The target is a CENP-V/GFA domain-containing protein from Pseudomonadota.

Target sequence: MAMQPYKGSCHCGAIQFSFEAEPFIHGIRCNCSFCAKRGTMMHLVPGAKFDIKAQEGSLGQYQWGAKTAKHYFCRNCGVTTFSEASKWPGQYIVNLGCVDGVDTFALETKVFDGKNLL

Starting binder sequence: GRHHAHLSEAEKEARFQELMRELIRRLKRGEPISERDAAEAVELAFELGSPWLIEGIMAHDLLPEQAEVLAKVYARYLEARQ

The two are predicted to dock like this:
Amino acid sequence: MAMQPYKGSCHCGAIQFSFEAEPFIHGIRCNCSFCAKRGTMMHLVPGAKFDIKAQEGSLGQYQWGAKTAKHYFCRNCGVTTFSEASKWPGQYIVNLGCVDGVDTFALETKVFDGKNLL
Amino acid sequence: GRHHAHLSEAEKEARFQELMRELIRRLKRGEPISERDAAEAVELAFELGSPWLIEGIMAHDLLPEQAEVLAKVYARYLEARQ
């Protein structure tokens, strides 16, 4: 599949981001305690062209567990936007609900059993 | 991939589940994961239609060494597949 550009943002616009990825054919919902409370549909994307433009002070960060992944949210509107999965080579996990042109109610859902697997 | 050209879809699925069972066991125990086994699992996941299970694992908070192995084999396969 060919890579194509995507743009996304939080609700208030304070955090904007862009990346390239193949078209999405499903999204992932995880049932671990953290993901369940966020309620997001997620997808891993390559980090090579991942660009973040955030207003000063708007990019909130949370870590838990082994603290390998970094989870970002908008401090102004509260919306979960994306996470850094790995620094080398970098990959991001995006909240597909923040991605322009993606209809999370139309995509097939893959349930990742994070509660029991990890 | 060509490593599994002789296997039926059912046989590929069975091999994938075997590899994932051991990978998950090591992840839960905090043990090093086999780069060779992880690479084979990635290949089979793509051949079977989607690497979504592996991507789900990669999206979670793994030990740094485990995350590095998975990120490396996944990125390598994605480049080679293009």

All structures and binding outcomes here come from computation, not from experiment.

The first design combines I57K and A71K, and predicted binding is far weaker than at the start. In the starting binder, Ile57 in helix 3 rests against target Phe112, and Ala71 in helix 4 against target Pro89. Long, charged lysines probably suit these nonpolar contacts poorly, but the variant has no reliable bound structure, and neither mutation can be blamed alone.

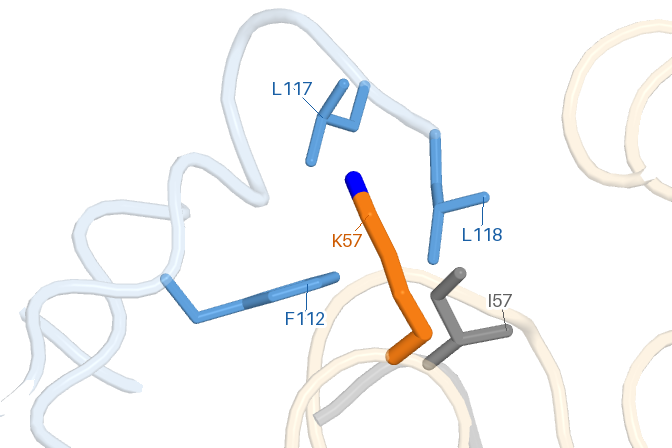
I57K near target Phe112, Leu117 and Leu118, with the old side chain gray, the new one orange and target residues blue. Only one of the repeated predictions is pictured each time, with dashes for its possible hydrogen bonds; the discussion ignores those that don't recur across predictions.

Making I24E and L27G in the starting binder is expected to hurt greatly. Ile24 and Leu27, both in helix 1, meet target Leu117 and Leu118 respectively. Glutamate brings charge to one hydrophobic contact and glycine removes the side chain from the other, which may be why no convincing complex emerges.

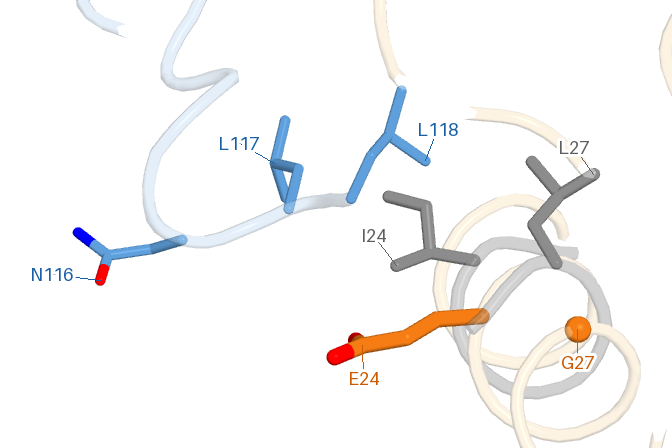
I24E and L27G beside target Asn116, Leu117 and Leu118.

With E55S and H60A, the design is a far poorer predicted binder. Binder Glu55 in helix 3 originally lies against target Leu44, while His60 in the following loop touches target Cys30, Phe112 and Leu118. The smaller replacements plausibly leave these surfaces uncovered, though the variant cannot be placed with confidence.

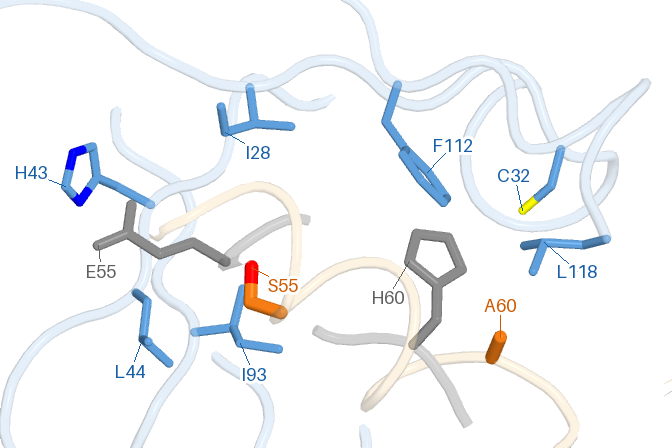
E55S and H60A with target residues including Leu44, Phe112 and Leu118.

The pair M58S and D61I is predicted to be very harmful. Met58 in binder helix 3 covers target Leu44, and the loop residue Asp61 hydrogen-bonds to the target backbone from Ala66 through Ala69. Serine offers little nonpolar surface, and an isoleucine side chain cannot make hydrogen bonds. Either loss could explain the lack of a dependable binding mode.

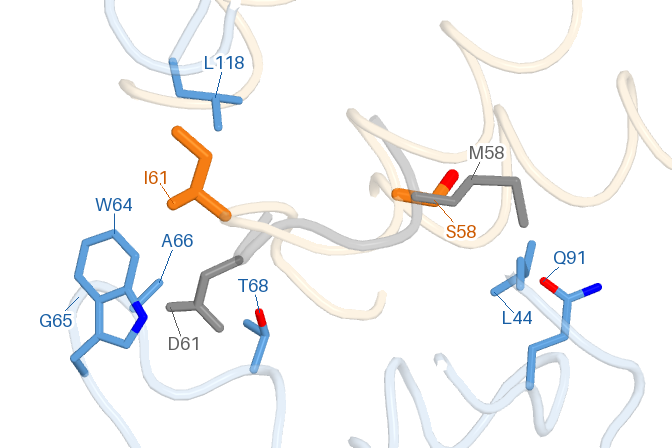
M58S and D61I near target Leu44, Ala66 and Thr68.

E55N alone makes predicted binding much weaker. Asparagine is shorter than glutamate and uncharged, so the binder may need the reach that brings Glu55 to target Leu44, its charge, or both. The modelled complex is too uncertain to distinguish these.

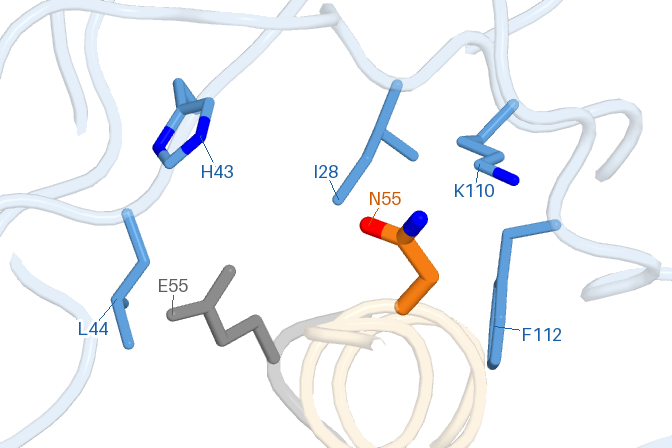
E55N beside target Ile28, His43 and Leu44.

A71D is expected to help, and this design becomes the running best. Where alanine only touches target Pro89, aspartate keeps that contact, adds Gly90, and hydrogen-bonds to target Ser86 and the backbone of Gly90 and Gln91. A short carboxylate appears well matched to the donors around this loop. Elsewhere, binder Glu55 gains target Ile28, while binder His60 exchanges target Cys30 and Phe112 for Gly114.

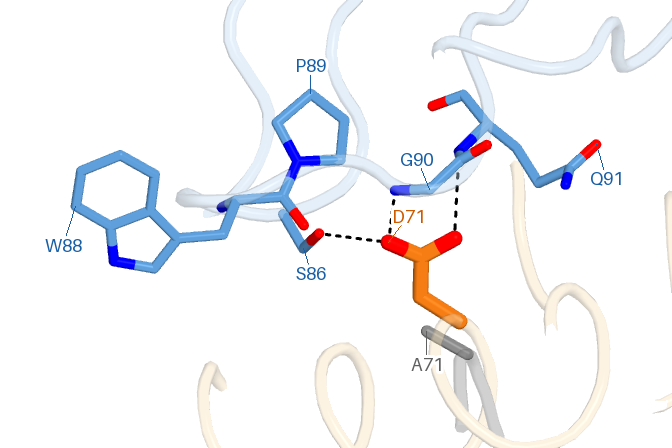
A71D among target Ser86, Pro89, Gly90 and Gln91.

Adding A59M and H60S gives a better predicted binder, and both join A71D in the running best. Ala59 in helix 3 reaches target Met42 and Ile93; methionine also reaches Ile28, His43 and Leu44. Its flexible, nonpolar chain seems to fill space over the target's strands. Binder Ser60 only grazes target Phe112 and Leu118, whereas histidine rested on Gly114 and Leu118, and binder Ser50 and Asp61 lose hydrogen bonds. The contacts point toward methionine, but this design alone cannot assign the credit.

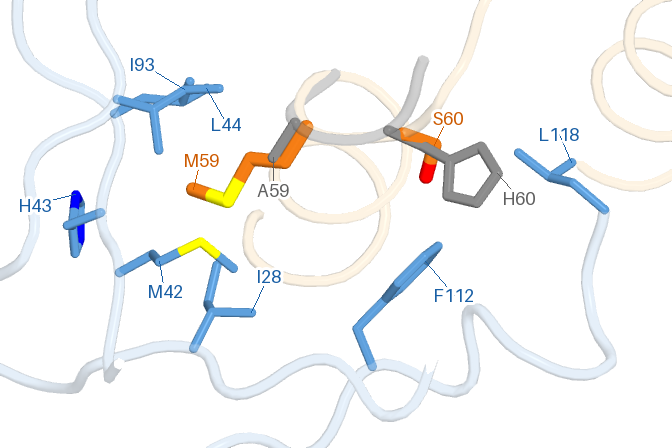
A59M and H60S with target Ile28, Met42, Leu44, Ile93 and Leu118.

When L63V and L78F are made together, predicted binding is weaker. Binder loop position 63 skims target Ala66 and Thr68 with either side chain. In helix 4, Leu78 scarcely reaches target Gln91, whereas phenylalanine lies against target Met3, Glu22 and Pro46. These added contacts do not explain the decline, and either mutation may be responsible.

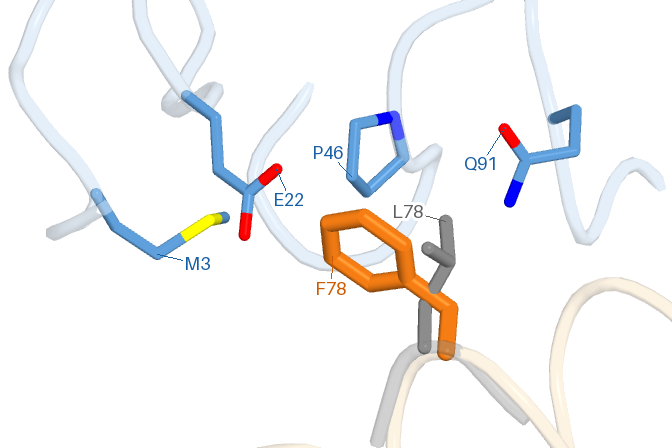
L78F near target Met3, Glu22, Pro46 and Gln91.

I57L is predicted to be harmless, but offers no clear gain and is not kept. Leucine preserves the contact with target Phe112 and adds Leu118, while binder Leu53 loses its own contact with Phe112. A hydrophobic side chain of the same size apparently serves about equally well.

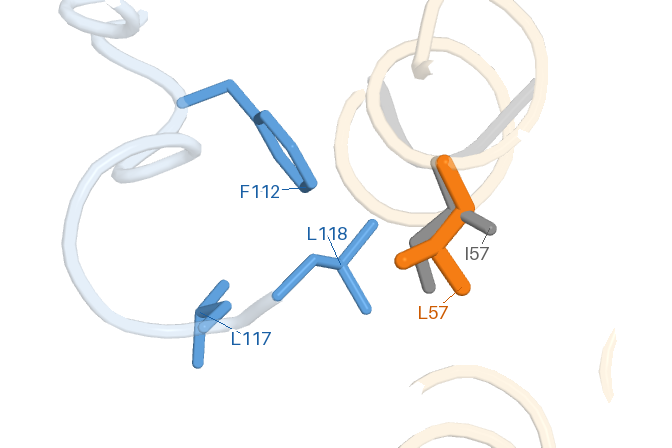
I57L beside target Phe112, Leu117 and Leu118.

The mutation E55M is expected to hurt severely. In the running best, Glu55 hydrogen-bonds to target His26 as well as touching Leu44. Methionine has comparable length but no carboxylate, and the variant finds no trustworthy position on the target. Taken with E55N, this suggests that neither length nor polarity alone is enough.

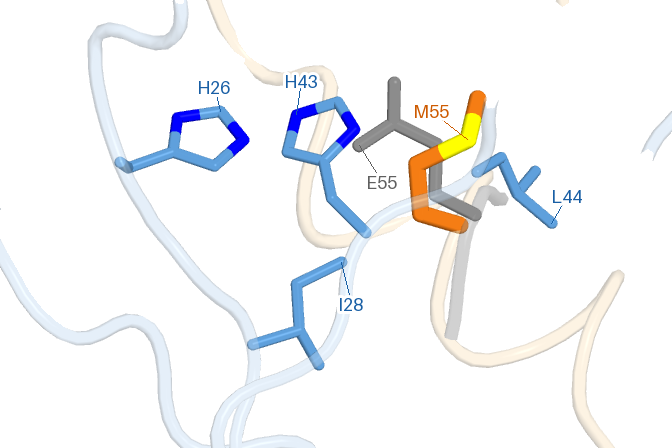
E55M with target His26, Ile28, His43 and Leu44.

G30R with L78E leaves predicted binding about the same, and the running best stands. Binder loop position 30 has no lasting target contact before or after, and glutamate at 78 gives up only a marginal touch on target Gln91. The new charges are probably tolerated because they sit outside the core of the interface.

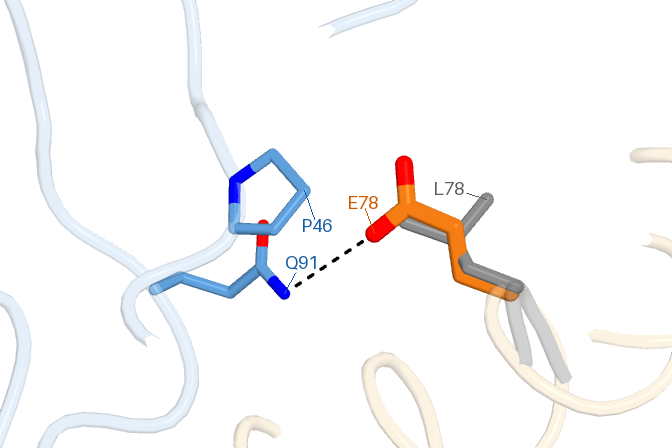
L78E near target Pro46 and Gln91.

The reversion M59A produces a much poorer predicted binder. Alanine retains target Met42 and Ile93 but loses Ile28, His43 and Leu44, and binder Asp71 loses its hydrogen bonds to the target backbone. Because binder Ser60 stays in place, this design isolates the value of Met59 and suggests that methionine drove the earlier paired gain.

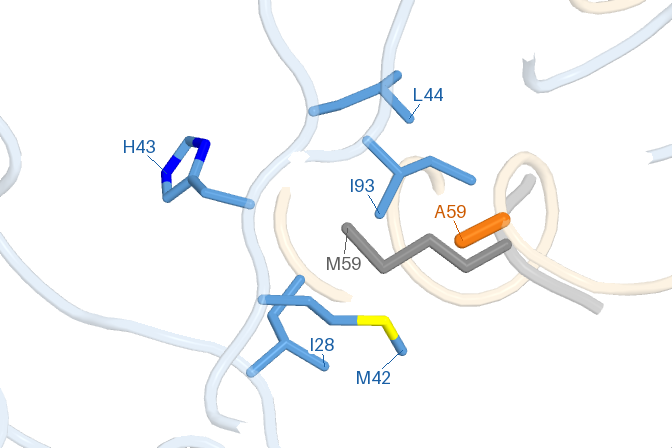
M59A among target Ile28, Met42, His43, Leu44 and Ile93.

Combining I57L with Y74F is predicted to be harmful. Binder position 57 still meets target Phe112. In helix 4, however, Tyr74 lies on target Leu44 and Gln91, while phenylalanine meets Trp88 instead; binder Glu55 also loses target Leu44. Since I57L alone is neutral, Y74F is the likelier cause, perhaps because the hydroxyl helps position the ring.

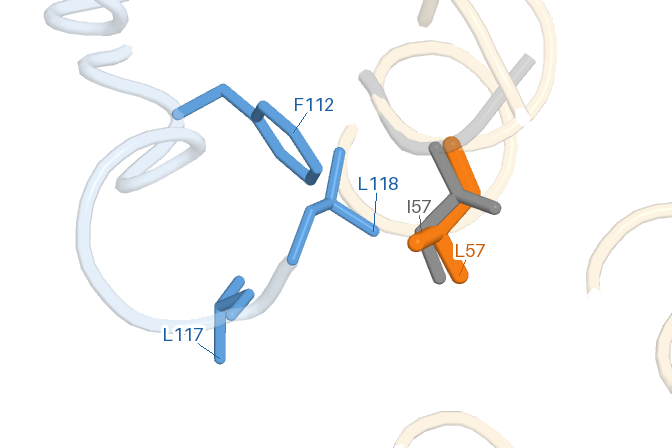
I57L, one mutation of the pair, with target Phe112, Leu117 and Leu118.

With G56L, predicted binding is far weaker. Gly56 in binder helix 3 sits just within reach of target Ile28 and Phe112. With leucine there, the binder docks differently, and the new side chain only brushes target Leu118. Glycine probably allows the helix a close approach that leaves no room for bulk.

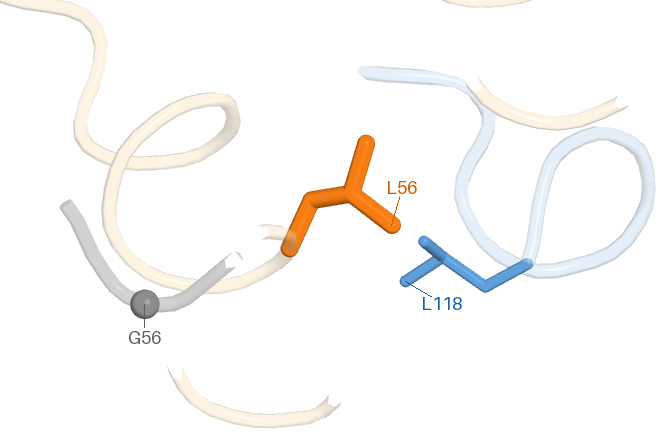
G56L and target Leu118.

A design carrying I57T is a far poorer predicted binder. Threonine branches like isoleucine but is smaller and bears a hydroxyl, and no well-defined complex results. Together with the leucine and lysine variants, this suggests that target Phe112 needs a sizeable nonpolar partner.

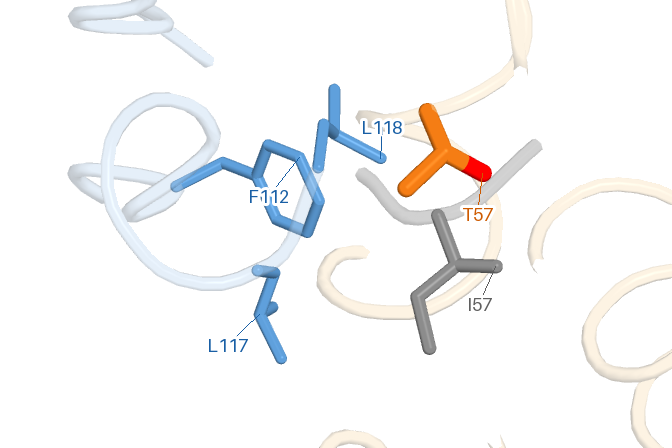
I57T near target Phe112, Leu117 and Leu118.

Together, G56V and D71Y are expected to hurt badly. Valine at binder position 56 presses on target Phe112, which glycine hardly touches. Tyrosine at 71 keeps target Trp88 but loses aspartate's hydrogen bonds to target Ser86, Gly90 and Gln91. Crowding and the loss of polar anchoring are both plausible causes, and this design does not separate them.

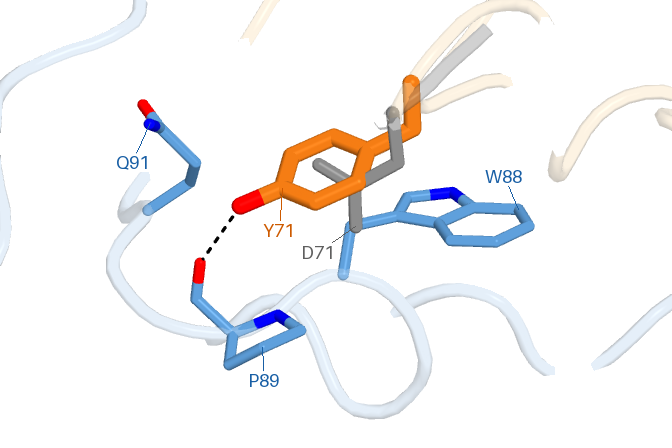
D71Y beside target Trp88, Pro89 and Gln91.

Pairing E55M with I57L is predicted to be very harmful. The binder gives up the carboxylate that bonds to target His26, and no reliable structure shows whether Leu57 still meets target Phe112. The single mutations implicate E55M, which the conservative change at 57 does not rescue.

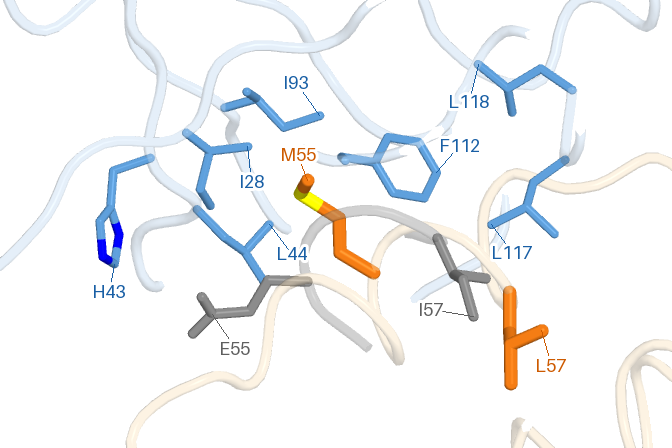
E55M and I57L with target residues including Ile28, Leu44 and Phe112.

The best design overall carries A59M, H60S and A71D. Its modelled interface is confident, and its predicted binding is far stronger than that of the starting binder.

Final binder sequence: GRHHAHLSEAEKEARFQELMRELIRRLKRGEPISERDAAEAVELAFELGSPWLIEGIMMSDLLPEQAEVLDKVYARYLEARQ

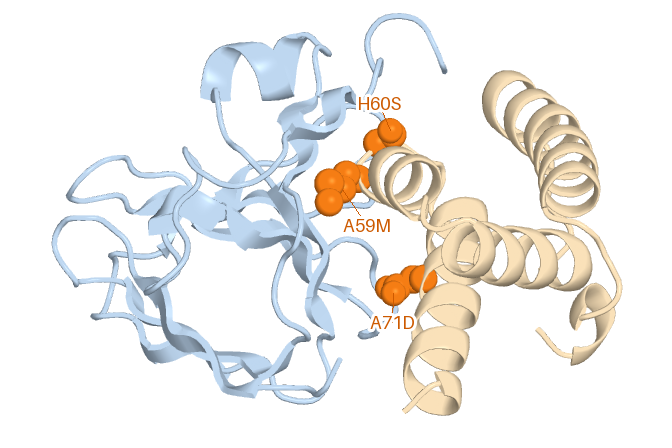
The whole final complex, with the target pale blue, the binder pale orange and the side chains changed from the start as orange spheres.

For this target, the predictions favor a closely seated, largely hydrophobic helix 3 supported by well-placed polar groups. The clearest gains come from binder Met59, spanning target Ile28, Met42, His43, Leu44 and Ile93, and binder Asp71, bonding to target Ser86 and the backbone of Gly90 and Gln91. The binder also does best with glutamate at 55 beside target His26, glycine at 56, and isoleucine or leucine at 57 against target Phe112.

Paired mutations give less certain support for keeping binder Ile24 and Leu27 against target Leu117 and Leu118, binder Met58 and Tyr74 against target Leu44, and binder Asp61 at the backbone of target Ala66. Binder positions 30 and 78 tolerate the charges tried. The predictions argue against bulk at 56, polar side chains at 57, shrinking Met59, and giving up the carboxylate at 55 or 71.